# Side-chain swaps in an antibody Fv against a DUF6314 protein

The target is a DUF6314 domain-containing protein from the Alteromonas/Salinimonas group.

Target sequence: MPGLKDFAGAWRLNRTIVQRNGETFVFEGAANFTWHEQRLKYKEVGLVMAPNGKKLPAERTYFWQAGSGGQIDVLFDDNRYFHSFSSLVPHAEHLCGKDDYKVDYVFRRWPIWESEWQVTGPRKDYAMRSRYEPD

Starting Fv, numbered sequentially along each chain: VH: EVQLVQSGAEVKKPGESLRISCKGSGYTSRYYMDTWVRQMPGKGLEWMGRIFPEFSDTNYSPSFQGHVTISADKSISTAYLQWSSLKASDTAMYYCARIDMRRRRGAYYWGQGTLVTVSS VL: DIQMTQSPSSLSASVGDRVTITCRASQSIDYDLNWYQQKPGKAPKLLIYAADDLQSGVPSRFSGSGSGTDFTLTISSLQPEDFATYYCQQDLYSRSYTFGQGTKVEIK

A model of the two together, with the target as the first chain:
């Protein structure tokens, strides 16, 4: 069962993003968790392939840190709270404005792990599955 | 429920320093943001800046950058607004407000205000 | 820096009137807009958050609408206790919390 420190390092990242209308985007890249004092800076960088075959660079940054009760707190890059999870409760929901973000983490094949997102809102409706493998 | 209690009214002279406070009680979230808002006599609300006490992360409105200092002591759930040298134009009502970032849905709490009067 | 422009700056209305106040952001703020009511000598009171969500304990005659740059607060039937100044506020993450200039609603 992974704790915060177990995520540190480099990961190969593969992701599929499926829109409500069935359009599928594929992401290939890397995710890196690097220590910044008492928390991990999560940085993902890669290429998104659109259904038409166009490739676009993409990146995201989050911070992961120890929360209460053995949880991991996930924050946006501007330190706003996003969500919390643990290996015992590997799911969360976050309402950001009108957008509802639901995530499920899958750790049973550690060190290979996954995140599964469902995002719904006035202008968003997609499912996203990410697979992380040690690099 | 969070309650914010601000320090009492102040009467000061130009050039004097001042620190006013905003203390929260009740439920305390680790992830909250405190803001300061100025209201000059007969005028509207002006956002001055904010602090995330968990991270000591402060951001100022451009109009107030360099004019005030915002700080916090998270161990006592208290935010501060400070001037090193008051001006007569600092005469105003000052409000603090707290946003609980874990709840987002209407979790905005306001202090009662601190009247600061700066006159010779 | 995001500028918030309210219109009108003041209005006179009678009890029972429908009142509409508008707020325009200088760039898109999606749904990140709050509406406040302020009476003399009192702290602002949150009415609407996230553009159209009614705060607990606020009467249903208050409603908000809009997204992006153009937002509206509506009071469907003005009551005596609604004579106050109303402010919109941009609440775009941790970057800016700018208020509009305010709209004073006065008894006719």
């Amino acid at each position: 069962m992974p704790g915060l420190k177990d995520f540190a390092g480099a990961w190969r990242l593969n992701r599929t993003i499926v829109q409500r209308n069935g359009e599928t985007f594929v992401f290939e890249g890397a995710a890196n968790f690097t220590w910044h004092e008492q928390r991990l800076k999560y940085k993902e960088v890669g290429l998104v392939m659109a259904p038409n075959g166009k490739k676009l660079p993409a990146e995201r940054t989050y911070f992961w840190q120890a929360g209460s009760g053995g949880q991991i707190d996930v924050l946006f890059d501007d330190n706003r709270y996003f969500h919390s999870f643990s290996s015992l409760v590997p799911h969360a929901e976050h309402l950001c404005g009108k957008d509802d973000y639901k995530v499920d983490y899958v750790f049973r094949r550690w060190p290979i792990w996954e995140s599964e997102w469902q995002v719904t809102g006035p202008r968003k409706d997609y499912a996203m599955r990410s697979r992380y493998e040690p690099d | 429920e969070v309650q914010l209690v601000q320090s009492g009214a102040e009467v000061k002279k130009p050039g004097e320093s001042l620190r006013i406070s905003c203390k929260g009680s009740g439920y305390t979230s680790r992830y909250y943001m405190d803001t300061w808002v100025r209201q000059m006599p007969g005028k509207g609300l002006e956002w001055m800046g904010r602090i995330f006490p968990e991270f000591s992360d402060t951001n100022y409105s451009p109009s107030f950058q360099g004019h005030v200092t915002i700080s916090a002591d998270k161990s006592i759930s208290t935010a501060y607004l400070q001037w090193s040298s008051l001006k007569a134009s600092d005469t105003a009502m000052y409000y603090c407000a707290r946003i609980d970032m874990r709840r987002r849905r209407g979790a905005y709490y306001w202090g009662q205000g601190t009247l600061v009067t700066v006159s010779s | 820096d995001i500028q918030m422009t309210q219109s009108p700056s003041s209005l006179s209305a009678s009890v029972g009137d429908r009142v509409t106040i508008t707020c325009r952001a200088s760039q898109s703020i999606d749904y990140d807009l709050n509406w406040y009511q302020q009476k003399p000598g009192k702290a602002p009171k949150l009415l609407i958050y996230a553009a159209d969500d009614l705060q607990s304990g606020v009467p249903s005659r208050f409603s908000g609408s809009g997204s992006g740059t153009d937002f509206t607060l509506t009071i469907s039937s003005l009551q005596p206790e609604d004579f106050a100044t109303y402010y919109c506020q941009q609440d775009l993450y941790s970057r800016s919390y700018t208020f509009g200039q305010g709209t004073k609603v006065e008894i006719k």

All structures and binding changes described here are computational predictions, and none is a laboratory measurement.

## VL Tyr31→Asp + VL Ser94→Ala

In the starting design, VL Tyr31 rests against the target's Lys98 and Pro122, and VL Ser94 against its Arg80. With aspartate and alanine in their places, the modelled complex seems far more loosely bound.

The mutant has no reliable predicted pose, so its contacts cannot be read. A short carboxylate may be a poor substitute for a broad aromatic ring, but the two swaps cannot be separated here. The starting design remains the current lead.

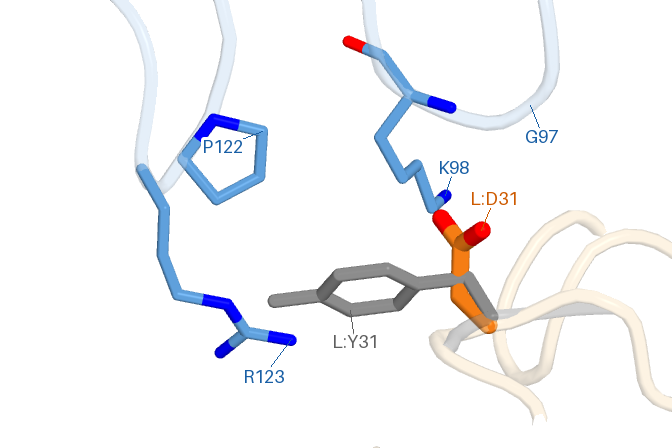
VL Tyr31→Asp laid onto the earlier pose, with the old side chain gray, the new one orange, and target Gly97, Lys98, Pro122 and Arg123 blue. Each close-up shows one of several predicted models, with close polar atoms joined by dashes; the discussion ignores those that don't recur across predictions.

## VH Met101→Thr + VL Ser94→Ala

VH Met101 and VL Ser94, each in the third CDR of its chain, both lie against target Arg80. Note on this pair of swaps: predicted binding goes up sharply.

VH Thr101 keeps the Arg80 contact and adds a hydrogen bond to the backbone of target Tyr81. VL Ala94 touches target Asp78 and Arg80 and makes a backbone hydrogen bond with Asp78, while neighbouring VL Arg95 gains a salt bridge to target Asp77. The smaller side chains plausibly let both CDRs settle against this polar target loop, although neither swap can take sole credit. Both are carried forward in the current lead.

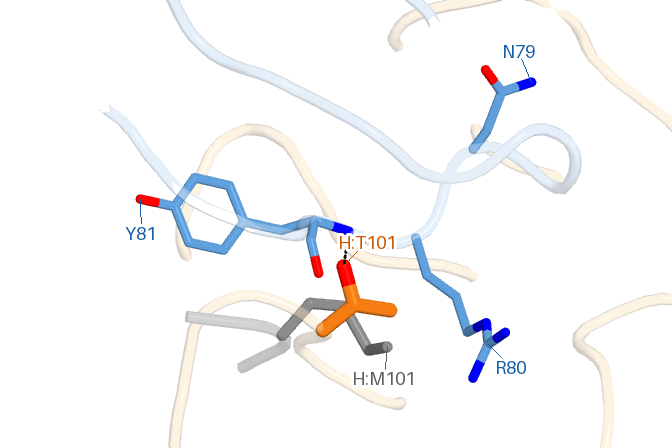
VH Met101→Thr beside target Asn79, Arg80 and Tyr81.

## VH Arg30→Phe + VH Phe52→Trp

VH Arg30 forms a salt bridge with target Asp73 and a hydrogen bond to the backbone of Ala66, while VH Phe52 leans on target Asn79 and Arg80. If these swaps were made, binding would be expected to suffer severely.

No dependable pose emerges. Phenylalanine cannot reproduce the polar bonds of an arginine side chain, and tryptophan may be too bulky for its site, so either could be responsible. Neither is kept.

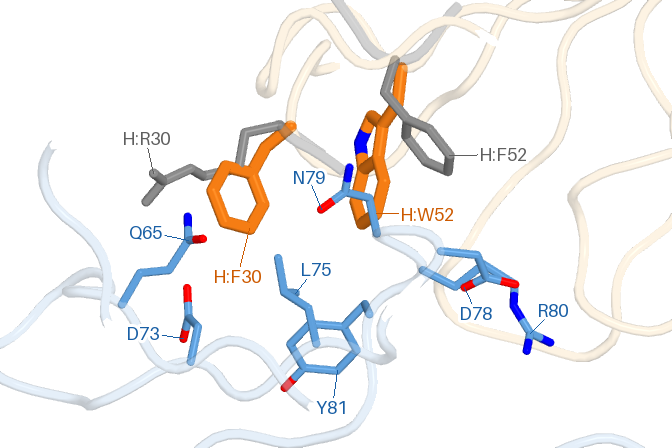
VH Arg30→Phe + VH Phe52→Trp laid onto the earlier pose, with target residues including Asp73, Asn79 and Arg80.

## VH Arg102→Lys

In the current lead, VH Arg102 of CDR-H3 lies against target Tyr81. With lysine here, the predicted complex seems more tightly bound.

VH Lys102 touches the same tyrosine and keeps the positive charge, so the contacts do not explain the gain. Perhaps its slimmer tip is easier to accommodate. This mutant becomes the current lead.

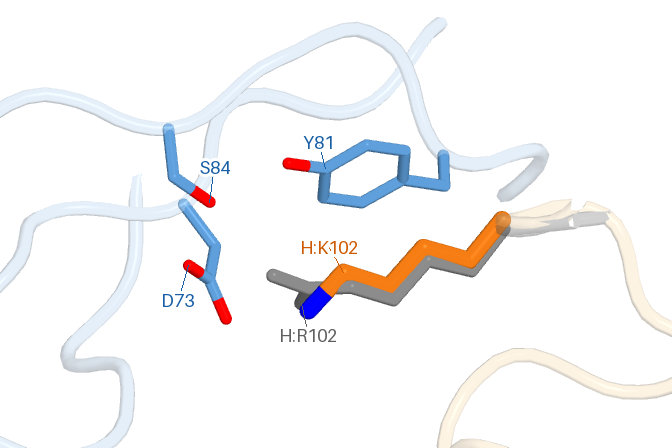
VH Arg102→Lys with target Asp73, Tyr81 and Ser84.

## VH Thr101→Asn + VL Asp53→Val

VH Thr101 touches target Arg80 and bonds to the Tyr81 backbone, and VL Asp53 in CDR-L2 pairs with the charge of target Lys98. Note on this double swap: computed binding drops steeply.

VH Asn101 has no lasting contact with the target, and VL Val53 only grazes Lys98. The backbone hydrogen bond from VL Ala50 to Lys98 also disappears, though VL Leu92 gains one to Arg80. Weakening two separate polar anchors at once probably accounts for the size of the loss. The current lead stands.

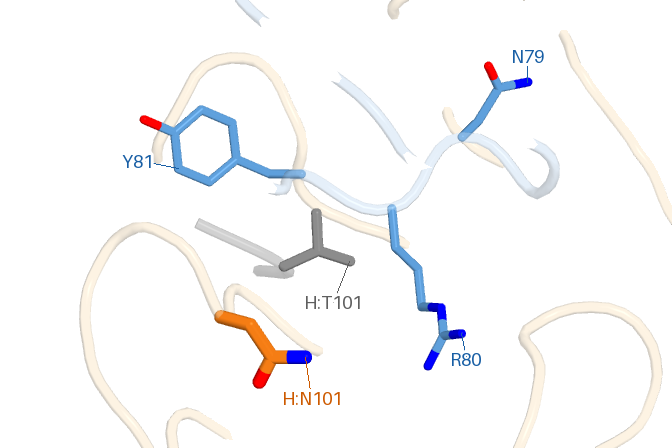
VH Thr101→Asn next to target Asn79, Arg80 and Tyr81.

## VH Phe55→Asn

VH Phe55 in CDR-H2 spreads across target Arg39, Gln65, Leu75 and Asn79. If it became asparagine, predicted binding would be compromised.

VH Asn55 retains only Asn79 as a partner, now through a hydrogen bond. Elsewhere, VL Asp91 gains a backbone hydrogen bond to target Arg80, and VH Arg104 brings its like charge against that arginine. The small amide apparently cannot replace a ring that covers Leu75 and its neighbours, and the swap is dropped.

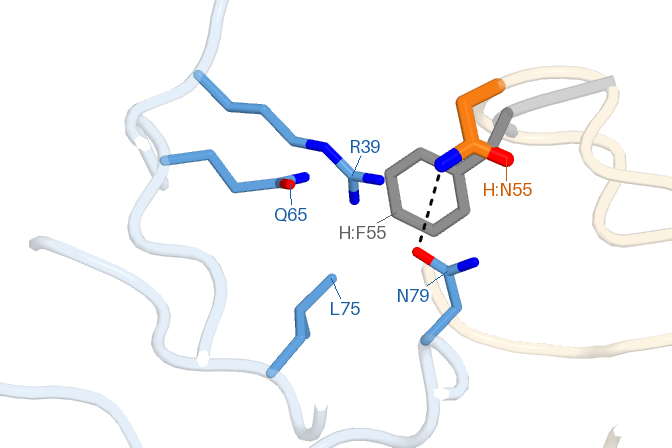
VH Phe55→Asn with target Arg39, Gln65, Leu75 and Asn79.

## VH Thr101→Pro

This swap alters only VH Thr101, the partner of target Arg80 and the Tyr81 backbone. With proline there, the modelled complex seems more loosely bound.

VH Pro101 touches Tyr81 without a hydrogen bond and no longer meets Arg80, and VH Lys102 loses its own Tyr81 contact. Gains elsewhere, including backbone bonds from VL Asp91 and VL Leu92 to Arg80, do not compensate. Proline has neither a hydroxyl nor a backbone NH, which suggests that the lost bond matters, though its rigidity may also reshape the loop. Threonine stays.

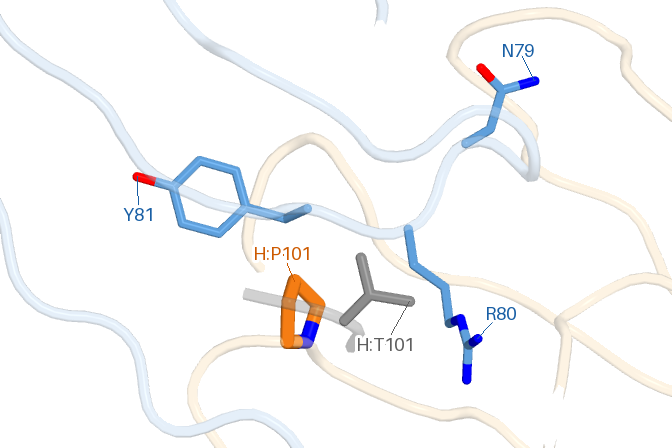
VH Thr101→Pro beside target Asn79, Arg80 and Tyr81.

## VH Ser29→Asn + VH Phe55→Asn

VH Ser29 in CDR-H1 has no stable target partner, whereas VH Phe55 covers target Arg39, Gln65, Leu75 and Asn79. Note on placing asparagine at both: predicted binding goes down.

VH Asn29 likewise finds no partner, and VH Asn55 again bonds only to Asn79, against which VH Asp57 now also rests. Because the swap at VH position 55 is unfavorable alone, the missing ring is the simplest explanation. The current lead is unchanged.

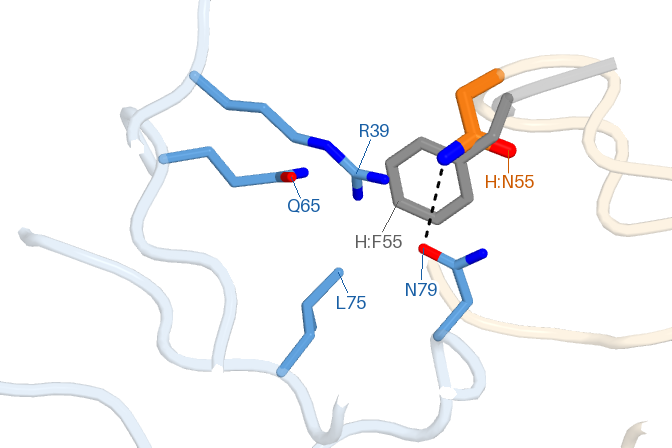
VH Phe55→Asn in the double mutant, with target Arg39, Gln65, Leu75 and Asn79.

## VH Phe55→Tyr + VL Asp53→Trp

VH Phe55 occupies the patch around target Leu75, and VL Asp53 forms a salt bridge with target Lys98. If tyrosine and tryptophan replaced them, binding would be expected to weaken.

VH Tyr55 still meets target Arg39, Leu75 and Asn79 but loses Gln65. VL Trp53 lies against target Leu95 and Lys98, with no charge to offer the lysine. The added surface may not repay the lost salt bridge, although the tyrosine hydroxyl could also carry a cost. Both swaps are set aside.

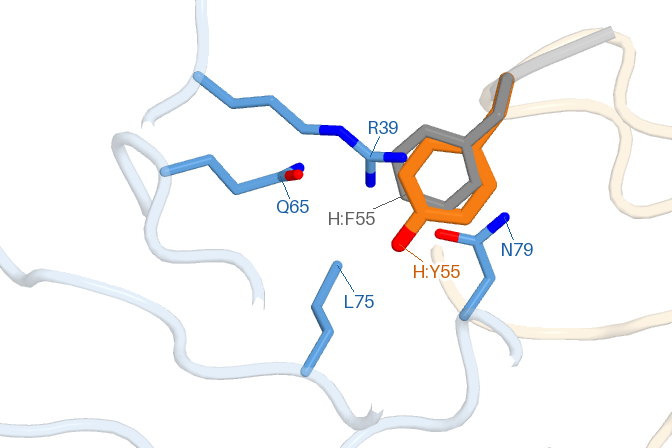
VH Phe55→Tyr among target Arg39, Gln65, Leu75 and Asn79.

## VL Tyr31→Ile

VL Tyr31 in CDR-L1 spans target Lys98 and Pro122. With isoleucine instead, the computed complex seems less tightly held.

VL Ile31 reaches only Lys98, and hydrogen bonds are lost between the VL Ala50 backbone and Lys98 and between framework VL Ser67 and target Arg123. Hydrophobicity alone thus appears insufficient, and the long, flat ring may help seat the surrounding light chain. Tyrosine is retained.

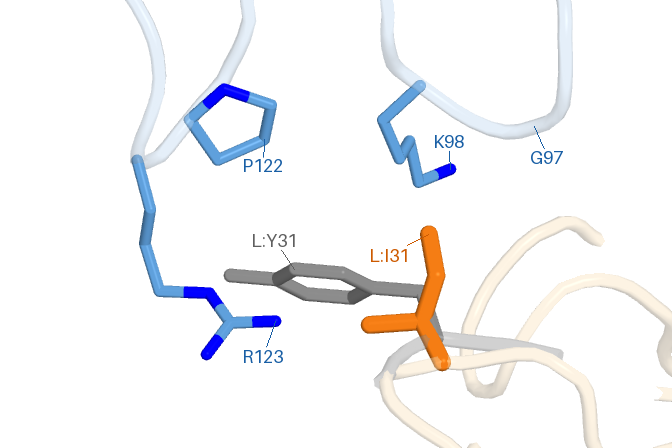
VL Tyr31→Ile with target Gly97, Lys98, Pro122 and Arg123.

## VH Arg103→Lys

VH Arg103 belongs to CDR-H3 but makes no persistent contact with the target. Note on swapping it for lysine: predicted binding stays about where it is.

VH Lys103 is equally unengaged, so a change that conserves charge probably has little to disturb. The current lead keeps arginine.

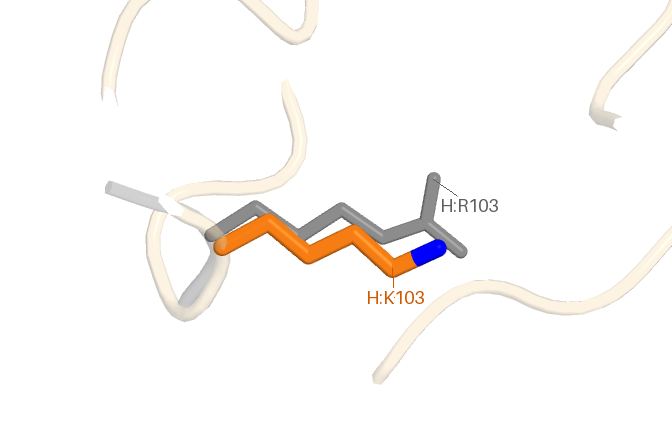
VH Arg103→Lys, with no target residue near enough to draw.

## VH Ala107→Phe

VH Ala107, further along CDR-H3, also lacks a steady target partner. If it became phenylalanine, modelled binding would be compromised.

VH Phe107 does not engage the target either. However, VH Arg104 now approaches the like charge of target Arg80, and VL Leu92 gains a backbone hydrogen bond to that residue. The bulky ring may act indirectly by shifting the loops, though the contacts leave the cause uncertain. Alanine stays.

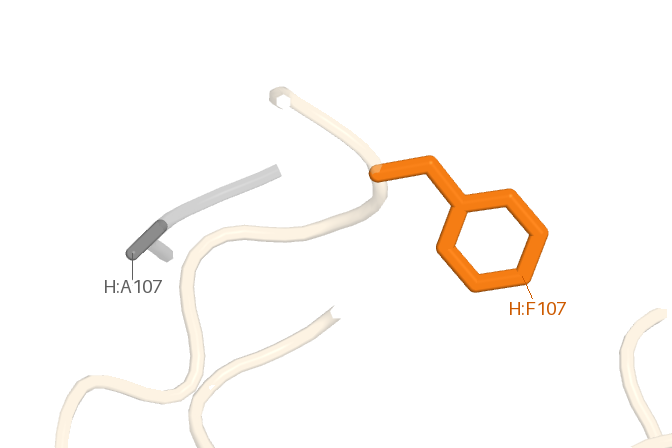
VH Ala107→Phe, with the old binder laid onto the new pose and no target residue close enough to show.

## VH Glu54→Ile + VL Tyr31→Leu

VH Glu54 in CDR-H2 only brushes target Gln65, while VL Tyr31 contacts target Lys98 and Pro122. With both swaps, the predicted complex seems more loosely bound.

VH Ile54 remains just as peripheral. VL Leu31 keeps Lys98 but loses Pro122, and the VL Ala50 backbone bond to Lys98 again disappears. The resemblance to VL Tyr31→Ile points to the missing ring, without excluding a cost from the VH swap. Neither is carried forward.

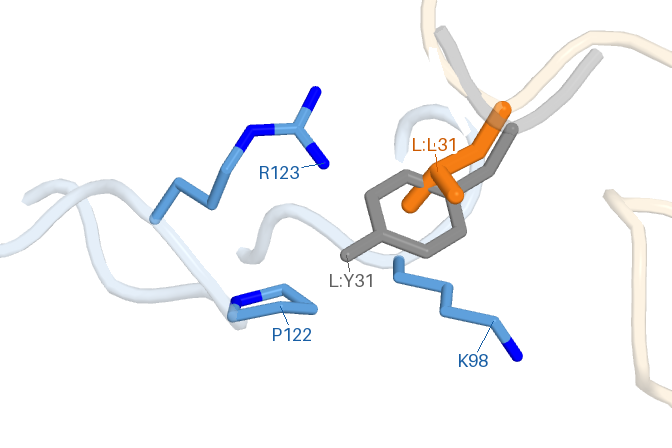
VL Tyr31→Leu beside target Lys98, Pro122 and Arg123.

## VH Arg104→His

In the current lead, VH Arg104 of CDR-H3 has no consistent target contact. If histidine took its place, predicted binding would be essentially untouched.

VH His104 forms no stable contact either, suggesting that a full positive charge here contributes little. The current lead is retained.

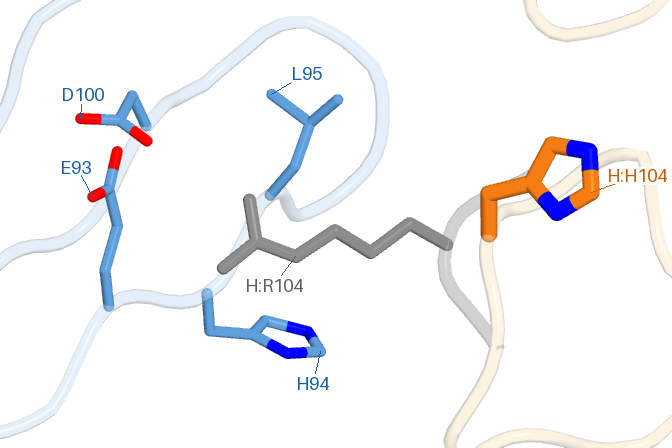
VH Arg104→His with target Glu93, His94, Leu95 and Asp100.

## VH Phe52→Tyr + VH Glu54→Asp

Within CDR-H2, VH Phe52 sits against target Asn79 and Arg80, and VH Glu54 skims target Gln65. Note on these two swaps: computed binding falls a long way.

VH Tyr52 keeps Asn79 but loses Arg80, VH Asp54 still only skims Gln65, and VH Arg30 loses its salt bridge with target Asp73. The added hydroxyl or the shortened acid may displace the neighbouring loops, so even conservative swaps can apparently disturb contacts beyond their own. Neither is kept.

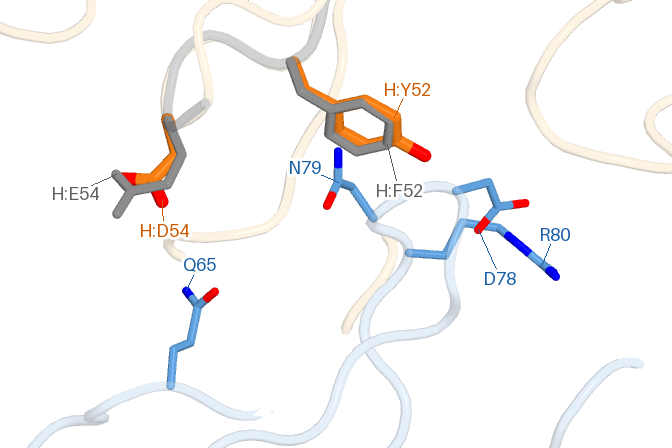
VH Phe52→Tyr + VH Glu54→Asp with target Gln65, Asp78, Asn79 and Arg80.

## The resulting design and what the predictions favor

The best design overall carries VH Met101→Thr + VH Arg102→Lys + VL Ser94→Ala. Its interface is modelled with confidence, and it is predicted to bind far better than the starting Fv.

Final sequence: VH: EVQLVQSGAEVKKPGESLRISCKGSGYTSRYYMDTWVRQMPGKGLEWMGRIFPEFSDTNYSPSFQGHVTISADKSISTAYLQWSSLKASDTAMYYCARIDTKRRRGAYYWGQGTLVTVSS VL: DIQMTQSPSSLSASVGDRVTITCRASQSIDYDLNWYQQKPGKAPKLLIYAADDLQSGVPSRFSGSGSGTDFTLTISSLQPEDFATYYCQQDLYARSYTFGQGTKVEIK

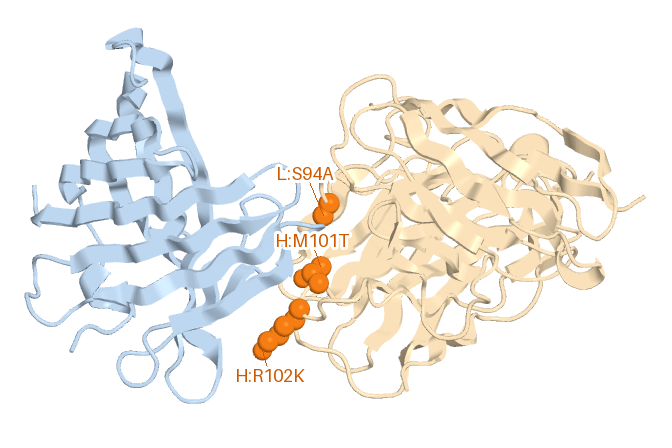
The whole final complex, with the target pale blue, the binder pale orange and the side chains that differ from the start as orange spheres.

Along the target loop from Asp77 to Tyr81, the predictions favor compact residues that allow hydrogen bonds involving the backbone. Threonine at VH 101 and alanine at VL 94 meet this need as a pair, flanked by VL Arg95 at Asp77 and VH Asp57 at Asn79. Lysine is preferred to arginine at VH 102, against Tyr81.

On either side, the favored interface combines aromatic rings with complementary charges. VH Phe55 and VH Tyr31 cover the strand surface around target Leu75, VH Phe52 meets Asn79 and Arg80, and VL Tyr31 spans Lys98 and Pro122. VH Arg30 pairs with target Asp73, and VL Asp52 and VL Asp53 with Lys98. Single swaps support the rings at VH 55 and VL 31, whereas the case for VH Arg30, VH Phe52 and VL Asp53 rests on double mutants, and that for the others on modelled contacts alone.

The predictions argue against shrinking those rings, enlarging VH Phe52, giving up the salt bridges, placing proline at VH 101 or adding bulk at VH 107. VH 103 and VH 104 tolerate lysine and histidine respectively, with no expected gain in binding.